Target, a DsrE family protein from Pseudomonadota: MRLHRLATFAIALMLGGAALAGPNDPSRFDGTRYLPQKALYDFNFSRPLEGKAAFGYVKNHLRAIKEYGDPKSHIVIVAHGNELHAFSRLNRAAYPDMYEELKALADAGVTIRVCANAARSRGYKPDEFYDVVTVVPAAVIDLAKWQNEGYSYMYAEMFPRLTREELVRQVPELQ

Starting minibinder, 68 residues: MSIREEIKNLKIRLRALQAKFNQVVREGAAKGPAPDFVDSQAKARQILEEMEKAAEALLKKQRELAAQ

This is the structural model for those sequences.
């Protein structure tokens, strides 16, 4: 009976220690490797070069897969916004190097698809996009297709970044 | 200045803006953590805004030329 009291007390102390972590304790980094990922990026931007800016999300994802993931991963972009103006070979002079950027993504294994309905409503024929782009009948059925095949939906929206240093300058109360 | 000359100048400006953007992104990737990284991203965003304006102007001038 006396040995049981000591064992019970030791167990309670170990559990109690974890519950006492507080605001001064640092976060943990979880470097656990990911299984193969299937990701679907829904591009629908109001300005033509927002798609170019959003390639940063895709490139970051590719880099994260290389460091913490599996090479069997696959990324798909379905574009149906005003970014598709920059994906047209008719507008190459207005959006220089866009072909080379799209080709670099395709060479990295990214599948790039454009909505024909969105293209037609903006005055484009299906064959007026760069050759690395696949044109599909409608973004809505293509987005559903990839999700039905187990692709995780990735919402891409561009917001200005605010660093801690910028925040502190803007909100003196935090200094 | 003629429409054709304005188009030529806008194409030159867009190529220069693209080269600036590529340089800022490459230099930012070589730097370390903030604040140098934040400054490079802010510069890249500013260049993209200038490219949006110049691209819109170029497409408008090309449309005007085609209507002559």
């Amino acid at each position: 009976m006396r040995l049981h009291r000591l064992a019970t007390f030791a167990i309670a102390l170990m559990l109690g220690g974890a519950a006492l972590a507080g605001p001064n304790d640092p976060s943990r980094f979880d470097g656990t490797r990911y299984l193969p990922q299937k990701a679907l990026y829904d591009f629908n931007f109001s300005r033509p070069l927002e798609g170019k800016a959003a390639f940063g999300y895709v490139k970051n994802h590719l880099r994260a897969i290389k460091e913490y993931g599996d090479p069997k991963s696959h990324i798909v972009i379905v574009a149906h916004g005003n970014e598709l103006h920059a994906f047209s070979r008719l507008n190459r002079a207005a959006y220089p190097d866009m072909y080379e950027e799209l080709k670099a993504l395709a060479d990295a294994g990214v599948t790039i698809r454009v909505c024909a309905n969105a293209a037609r409503s903006r005055g484009y024929k299906p064959d007026e996009f760069y050759d690395v782009v696949t044109v599909v009948p409608a973004a809505v059925i293509d987005l559903a297709k990839w999700q039905n095949e187990g692709y995780s939906y990735m919402y891409a929206e561009m917001f200005p970044r605010l660093t801690r240093e910028e925040l502190v300058r803007q909100v003196p109360e935090l200094q | 200045m003629s429409i054709r000359e304005e188009i030529k100048n806008l194409k030159i400006r867009l190529r220069a803006l693209q080269a600036k953007f590529n340089q800022v992104v490459r230099e930012g990737a070589a730097k370390g953590p903030a604040p140098d990284f934040v400054d490079s991203q802010a510069k890249a965003r500013q260049i993209l805004e200038e490219m949006e304006k110049a691209a819109e102007a170029l497409l408008k001038k090309q449309r005007e030329l085609a209507a002559q």

The site comprised two helical patches of the target, around Leu49 to Ala53 and Ala93 to Ala94, and the loops nearby. The binder's first helix lay against target Ala93, Ala94, Pro96, Asp97 and Lys52. Its second helix covered target Leu49, Lys52, Ala53 and Ala93 to Tyr95, with binder Glu49 and Glu52 forming salt bridges to target Arg47. The loop between the helices reached target Arg161. All structures and binding outcomes here came from a model that predicts structure, and none was measured in an experiment.

The first variant was Asp39→Pro, at a binder loop position that had no stable contact with the target. Predicted affinity rose, and the change was kept. The proline rested against target Ala53, Gly56, Tyr57 and Met158. Its nonpolar ring probably suited this uncharged patch better than a carboxylate, and it may also have stiffened the loop.

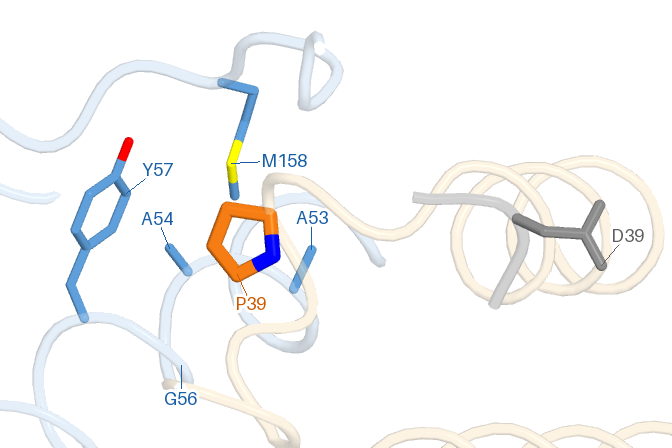
Asp39→Pro, with the old side chain in gray, the new one in orange, and target Ala53, Ala54, Gly56, Tyr57 and Met158 in blue. Throughout, dashed lines are the polar contacts of just the one model drawn; the text counts only contacts that most of the models share.

Lys11→Arg + Ala34→Gly + Asp36→Asn was built on the Pro39 design. In the first helix, Lys11 had touched target Ala93; in the loop, Ala34 had grazed target Arg63, and Asp36 target Gly56 and Lys59. Computed binding went down. Arg11 still met target Ala93, but neither new loop residue held a contact. Binder Phe37 lost target Gly56 and Tyr57, and Pro39 lost target Ala53, although binder Glu52 gained a salt bridge to target Arg47. Glycine may have loosened the loop, but the three effects could not be separated.

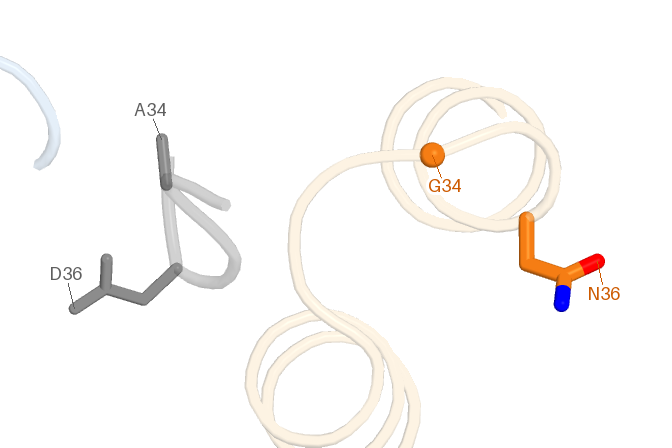
Asp36→Asn and Ala34→Gly, with the old binder laid onto the new pose and no target residue near enough to draw.

Arg15→Trp replaced a residue in the binder's first helix that only brushed target Pro96. Predicted affinity fell sharply, and the binder could no longer be placed on the target with confidence. The bulky indole may have been hard to accommodate, or the arginine's charge may have mattered.

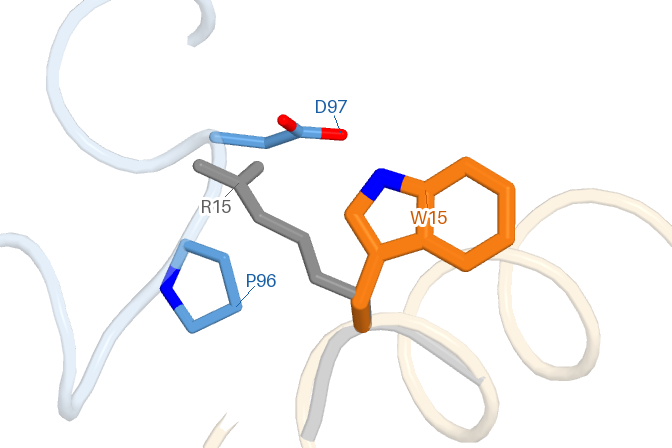
Arg15→Trp laid onto the earlier pose, beside target Pro96 and Asp97.

Arg15→Ile put a branched aliphatic side chain at the same position, at the edge of target Pro96. The modelled interaction got weaker than in the best design so far. Ile15 packed against that proline and binder Met51 reached target Leu49, but binder Gln18 lost its hydrogen bond to target Lys52. Both hydrophobic replacements had cost something, suggesting that a flexible, charged side chain suited this rim position. Arg15 stayed.

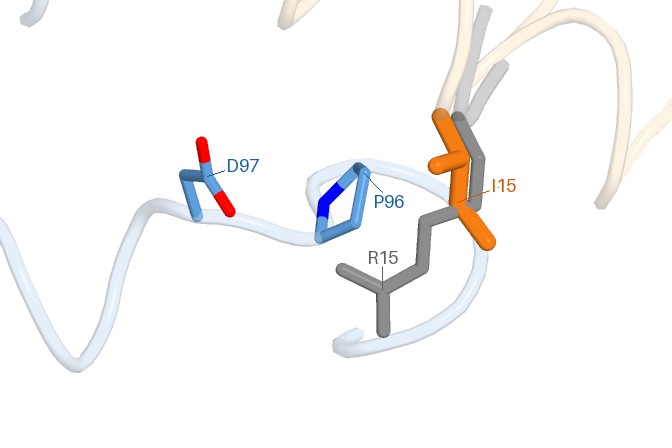
Arg15→Ile with target Pro96 and Asp97.

The next variant was Phe21→Leu + Asp36→Gln + Ser40→Gln. Phe21, in the first helix, had leaned on target Lys52. In the loop, Asp36 had skimmed target Gly56 and Lys59, while Ser40 had lain against target Arg161, their backbones sharing a hydrogen bond. Predicted affinity increased, and all three changes joined Pro39 in the best design so far.

Leu21 kept the contact with target Lys52, and Gln36 packed against target Lys59 and Asn60, hydrogen bonding to the latter. Gln40 retained the backbone pairing, added hydrogen bonds to target Arg161 and the Ala53 backbone, and reached target Tyr57 and Met158. Elsewhere, binder Arg45 gained target Pro160, while contacts from binder Gln18, Pro39 and Leu48 to target Lys52, Gly56 and Ala53 were lost. The longer glutamines plausibly spanned gaps that serine and aspartate could not, though no single change could be credited.

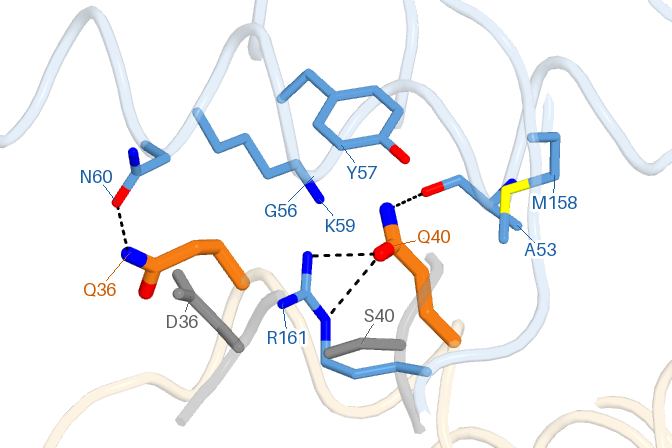
Ser40→Gln and Asp36→Gln with target Ala53, Gly56, Tyr57, Lys59, Asn60, Met158 and Arg161.

Phe37→Asn changed a binder loop residue whose ring lay across target Gly56, Tyr57, Asn60 and Arg161. Predicted affinity decreased. The asparagine made only a glancing contact with target Arg161, and binder Leu21, Pro33 and Gln36 each lost an interaction. New contacts from binder Val38 to target Thr163 and from binder Glu52 to target Arg47 did not compensate. A small amide probably could not replace the ring's broad packing surface.

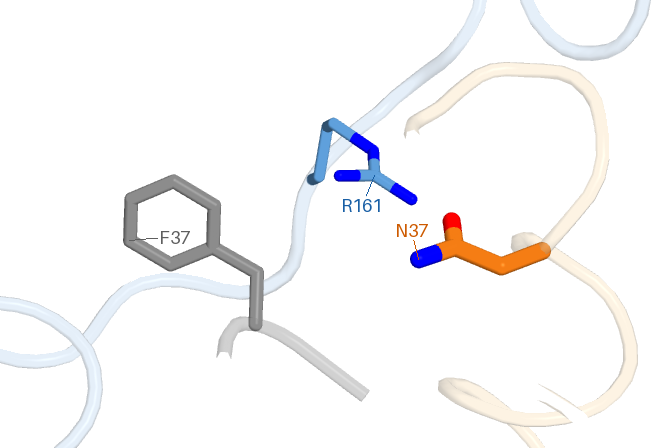
Phe37→Asn with target Arg161, the old binder laid onto the new pose.

Gln36→Asp + Phe37→Tyr + Leu59→Ile involved both the loop and the second helix. Gln36 had engaged target Lys59 and Asn60, Phe37 the patch around target Tyr57, and binder Leu59 target Asn91, Ala94 and Tyr95. Computed binding stayed about level, and the variant was not kept. Asp36 formed a salt bridge with target Arg63 and a hydrogen bond to the Asn60 backbone. Tyr37 preserved the ring's packing and also bonded to target Asn60. However, Ile59 touched only target Ala94, and binder Pro33 lost its backbone hydrogen bond to target Arg63. Gains and losses may have cancelled.

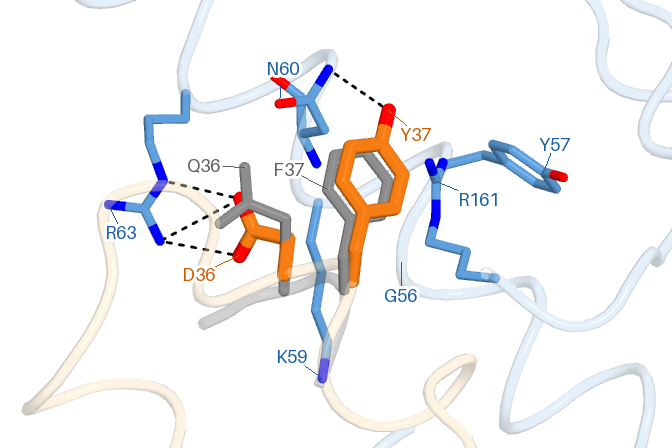
Phe37→Tyr and Gln36→Asp with target Gly56, Tyr57, Lys59, Asn60, Arg63 and Arg161.

Leu59→Ile was then made alone, replacing the binder leucine that sat against target Asn91, Ala94 and Tyr95. Predicted affinity was essentially unchanged, so leucine remained. Isoleucine held target Ala94 and Tyr95 but not Asn91, and binder Leu21 came away from target Lys52. Either aliphatic shape seemed adequate here, which suggested that the previous variant's two loop changes had also been roughly neutral as a pair.

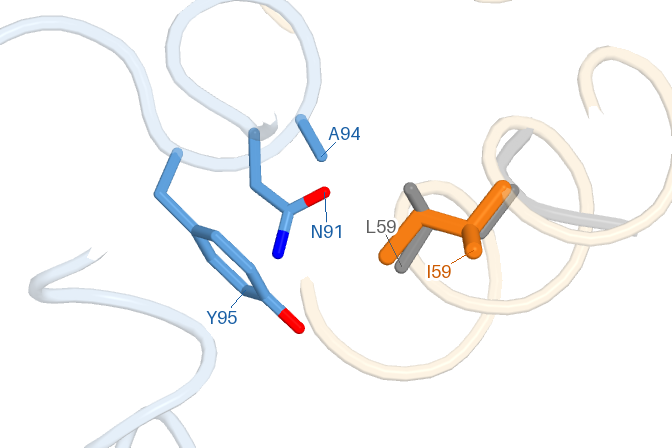
Leu59→Ile with target Asn91, Ala94 and Tyr95.

In Pro35→Leu, the residue replaced was a binder loop proline in marginal contact with target Arg63. The modelled interaction weakened. Leucine found no lasting partner, and neighbouring Gln36 lost its hold on target Lys59 and Asn60, although binder Gln18 gained a hydrogen bond to target Lys52 and Phe37 reached target Lys59. Proline restricts the backbone, so its likely role was to keep the adjacent residues in position.

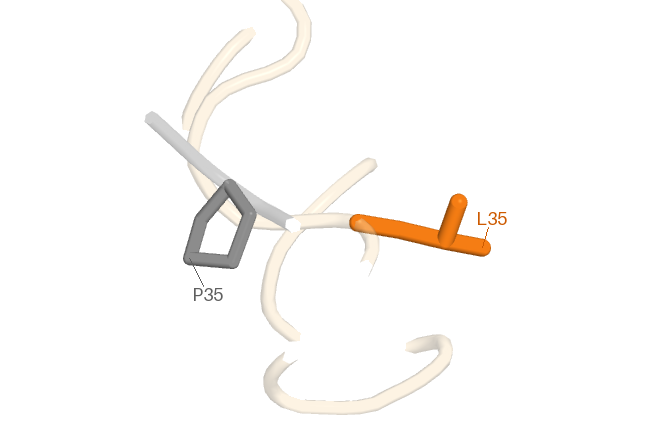
Pro35→Leu, with the old binder laid onto the new pose and no target residue within drawing distance.

Phe37→His exchanged the phenyl ring on target Gly56, Tyr57, Asn60 and Arg161 for an imidazole. Computed binding went down steeply. Histidine made no consistent contact, and binder Leu21, Pro33 and Gln36 lost the same interactions as with asparagine. Aromatic character alone was apparently insufficient, and the position seemed to favor the larger, more hydrophobic ring of phenylalanine or tyrosine. The contacts did not clearly explain why histidine cost more than asparagine.

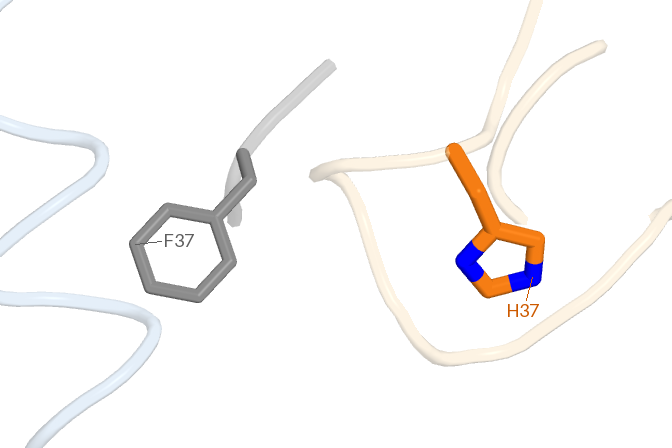
Phe37→His, with the old binder overlaid on the new pose and no target residue close enough to show.

Phe37→Asp + Gln40→Trp + Leu58→Trp came next. Phe37 and Gln40 had both bridged the target's Tyr57 helix and Arg161 loop, while Leu58, in the binder's second helix, had covered target Ala93 and Ala94. There was a large fall in predicted affinity, and no reliable pose emerged. Loss of the phenyl ring, loss of the glutamine's hydrogen bonds and crowding by the tryptophans were all possible causes.

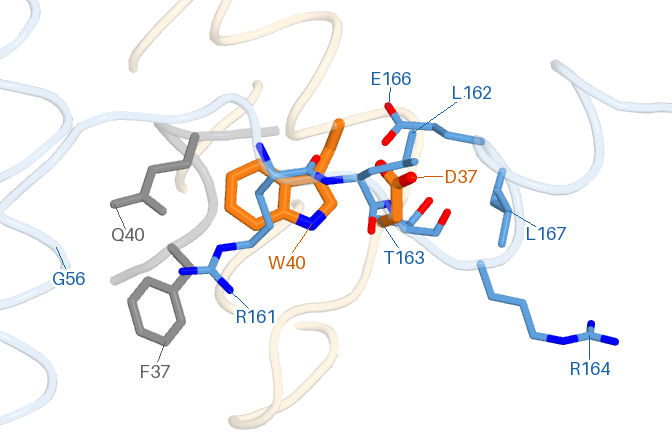
Gln40→Trp and Phe37→Asp laid onto the earlier pose, with target Gly56, Arg161, Leu162, Thr163, Arg164, Glu166 and Leu167.

Gln40→Val altered only the binder glutamine that touched target Ala53, Tyr57, Met158 and Arg161. The modelled interaction became much weaker. Valine had no persistent contact, binder Leu21 and Pro33 lost interactions, and binder Arg15 came near the like charge of target Arg92. A short, branched side chain without an amide probably lacked both the reach and the hydrogen bonding used at this position.

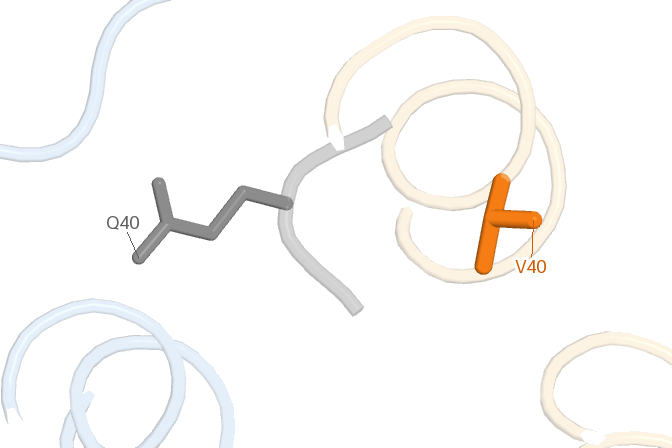
Gln40→Val, with the old binder laid onto the new pose and no target residue near enough to appear.

Glu52→Leu was made in the binder's second helix, where the glutamate lay against target Arg47 and Leu49 and hydrogen bonded to the Leu49 backbone. Predicted affinity decreased greatly, and the binder's placement became uncertain. A carboxylate can accept a hydrogen bond from an exposed backbone amide near the start of a helix while complementing a nearby arginine. Leucine can do neither, which likely accounted for the drop.

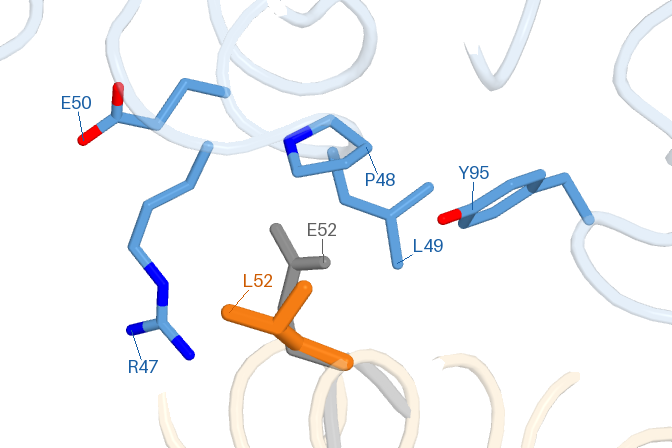
Glu52→Leu laid onto the earlier pose, with target Arg47, Pro48, Leu49, Glu50 and Tyr95.

Another variant combined Gln36→Val + Phe37→Val + Leu48→Ala. The two loop residues had together covered target Gly56, Tyr57, Lys59, Asn60 and Arg161, and Leu48, in the second helix, had touched target Leu49 and Lys52. Computed binding went far down, leaving no trustworthy pose to inspect. Shrinking three interface side chains presumably removed too much packing. This agreed with the other results at binder position 37 without isolating its share.

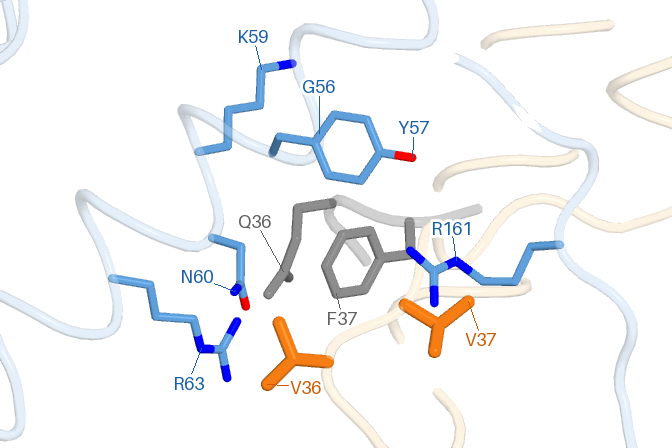
Phe37→Val and Gln36→Val laid onto the earlier pose, with target Gly56, Tyr57, Lys59, Asn60, Arg63 and Arg161.

Pro33→Trp replaced the binder loop proline whose backbone hydrogen bonded to target Arg63. Predicted affinity rose, and the change was kept. The tryptophan settled against target Thr163, and the loop's contacts shifted. Binder Pro35 gained target Gly56 and Lys59, while Phe37 left target Gly56 and lay along Arg161, Leu162 and Thr163. Binder Gln18 regained its hydrogen bond to target Lys52, whereas Gln36 lost target Lys59 and its hydrogen bond to Asn60. The benefit may have come from this reseating of the loop as well as from the indole's own packing.

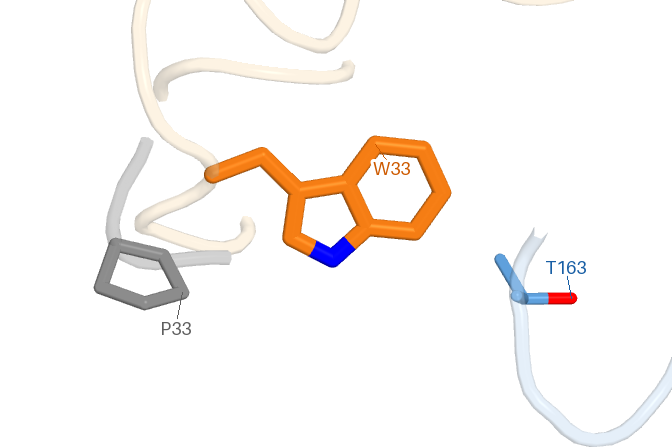
Pro33→Trp with target Thr163, the old binder laid onto the new pose.

The best design overall carried Phe21→Leu + Pro33→Trp + Asp36→Gln + Asp39→Pro + Ser40→Gln. Its predicted binding was far stronger than that of the start, and its interface was modelled with confidence.

Final sequence: MSIREEIKNLKIRLRALQAKLNQVVREGAAKGWAPQFVPQQAKARQILEEMEKAAEALLKKQRELAAQ

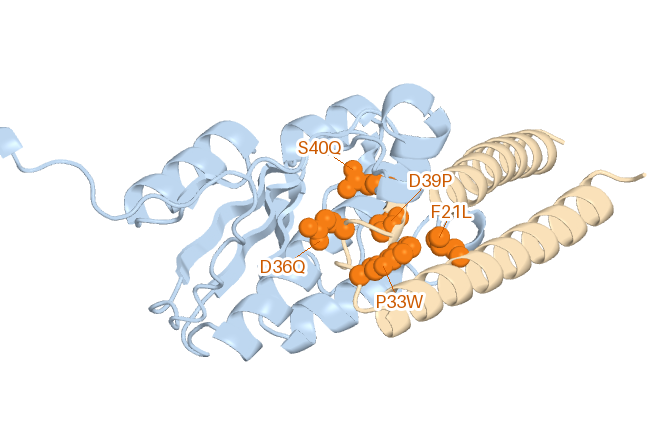
The final complex, with the target in pale blue, the binder in pale orange and the side chains that differ from the start as orange spheres.

Against this target, the predictions favored a binder loop that engaged both the target's Ala53 to Arg63 helix and its Met158 to Thr163 loop. On the binder, that meant a long hydrogen-bonding glutamine at 40, prolines at 35 and 39, tryptophan at 33, and a large hydrophobic ring at 37. Phenylalanine served at 37 beside glutamine at 36, and tyrosine paired with aspartate did about as well.

On the helices, the predictions favored glutamate at binder position 52, facing target Arg47 and the Leu49 backbone, and accepted leucine or isoleucine at 59. Binder Leu14, Ala55 and Leu58 supplied nonpolar cover around target Ala94, while binder Gln18, Asn22 and Glu49 supplied polar contacts, though none of these was varied alone. The changes to avoid, by these predictions, were hydrophobic residues at binder position 15, leucine at 35 or 52, smaller polar side chains at 37, and a short nonpolar one at 40.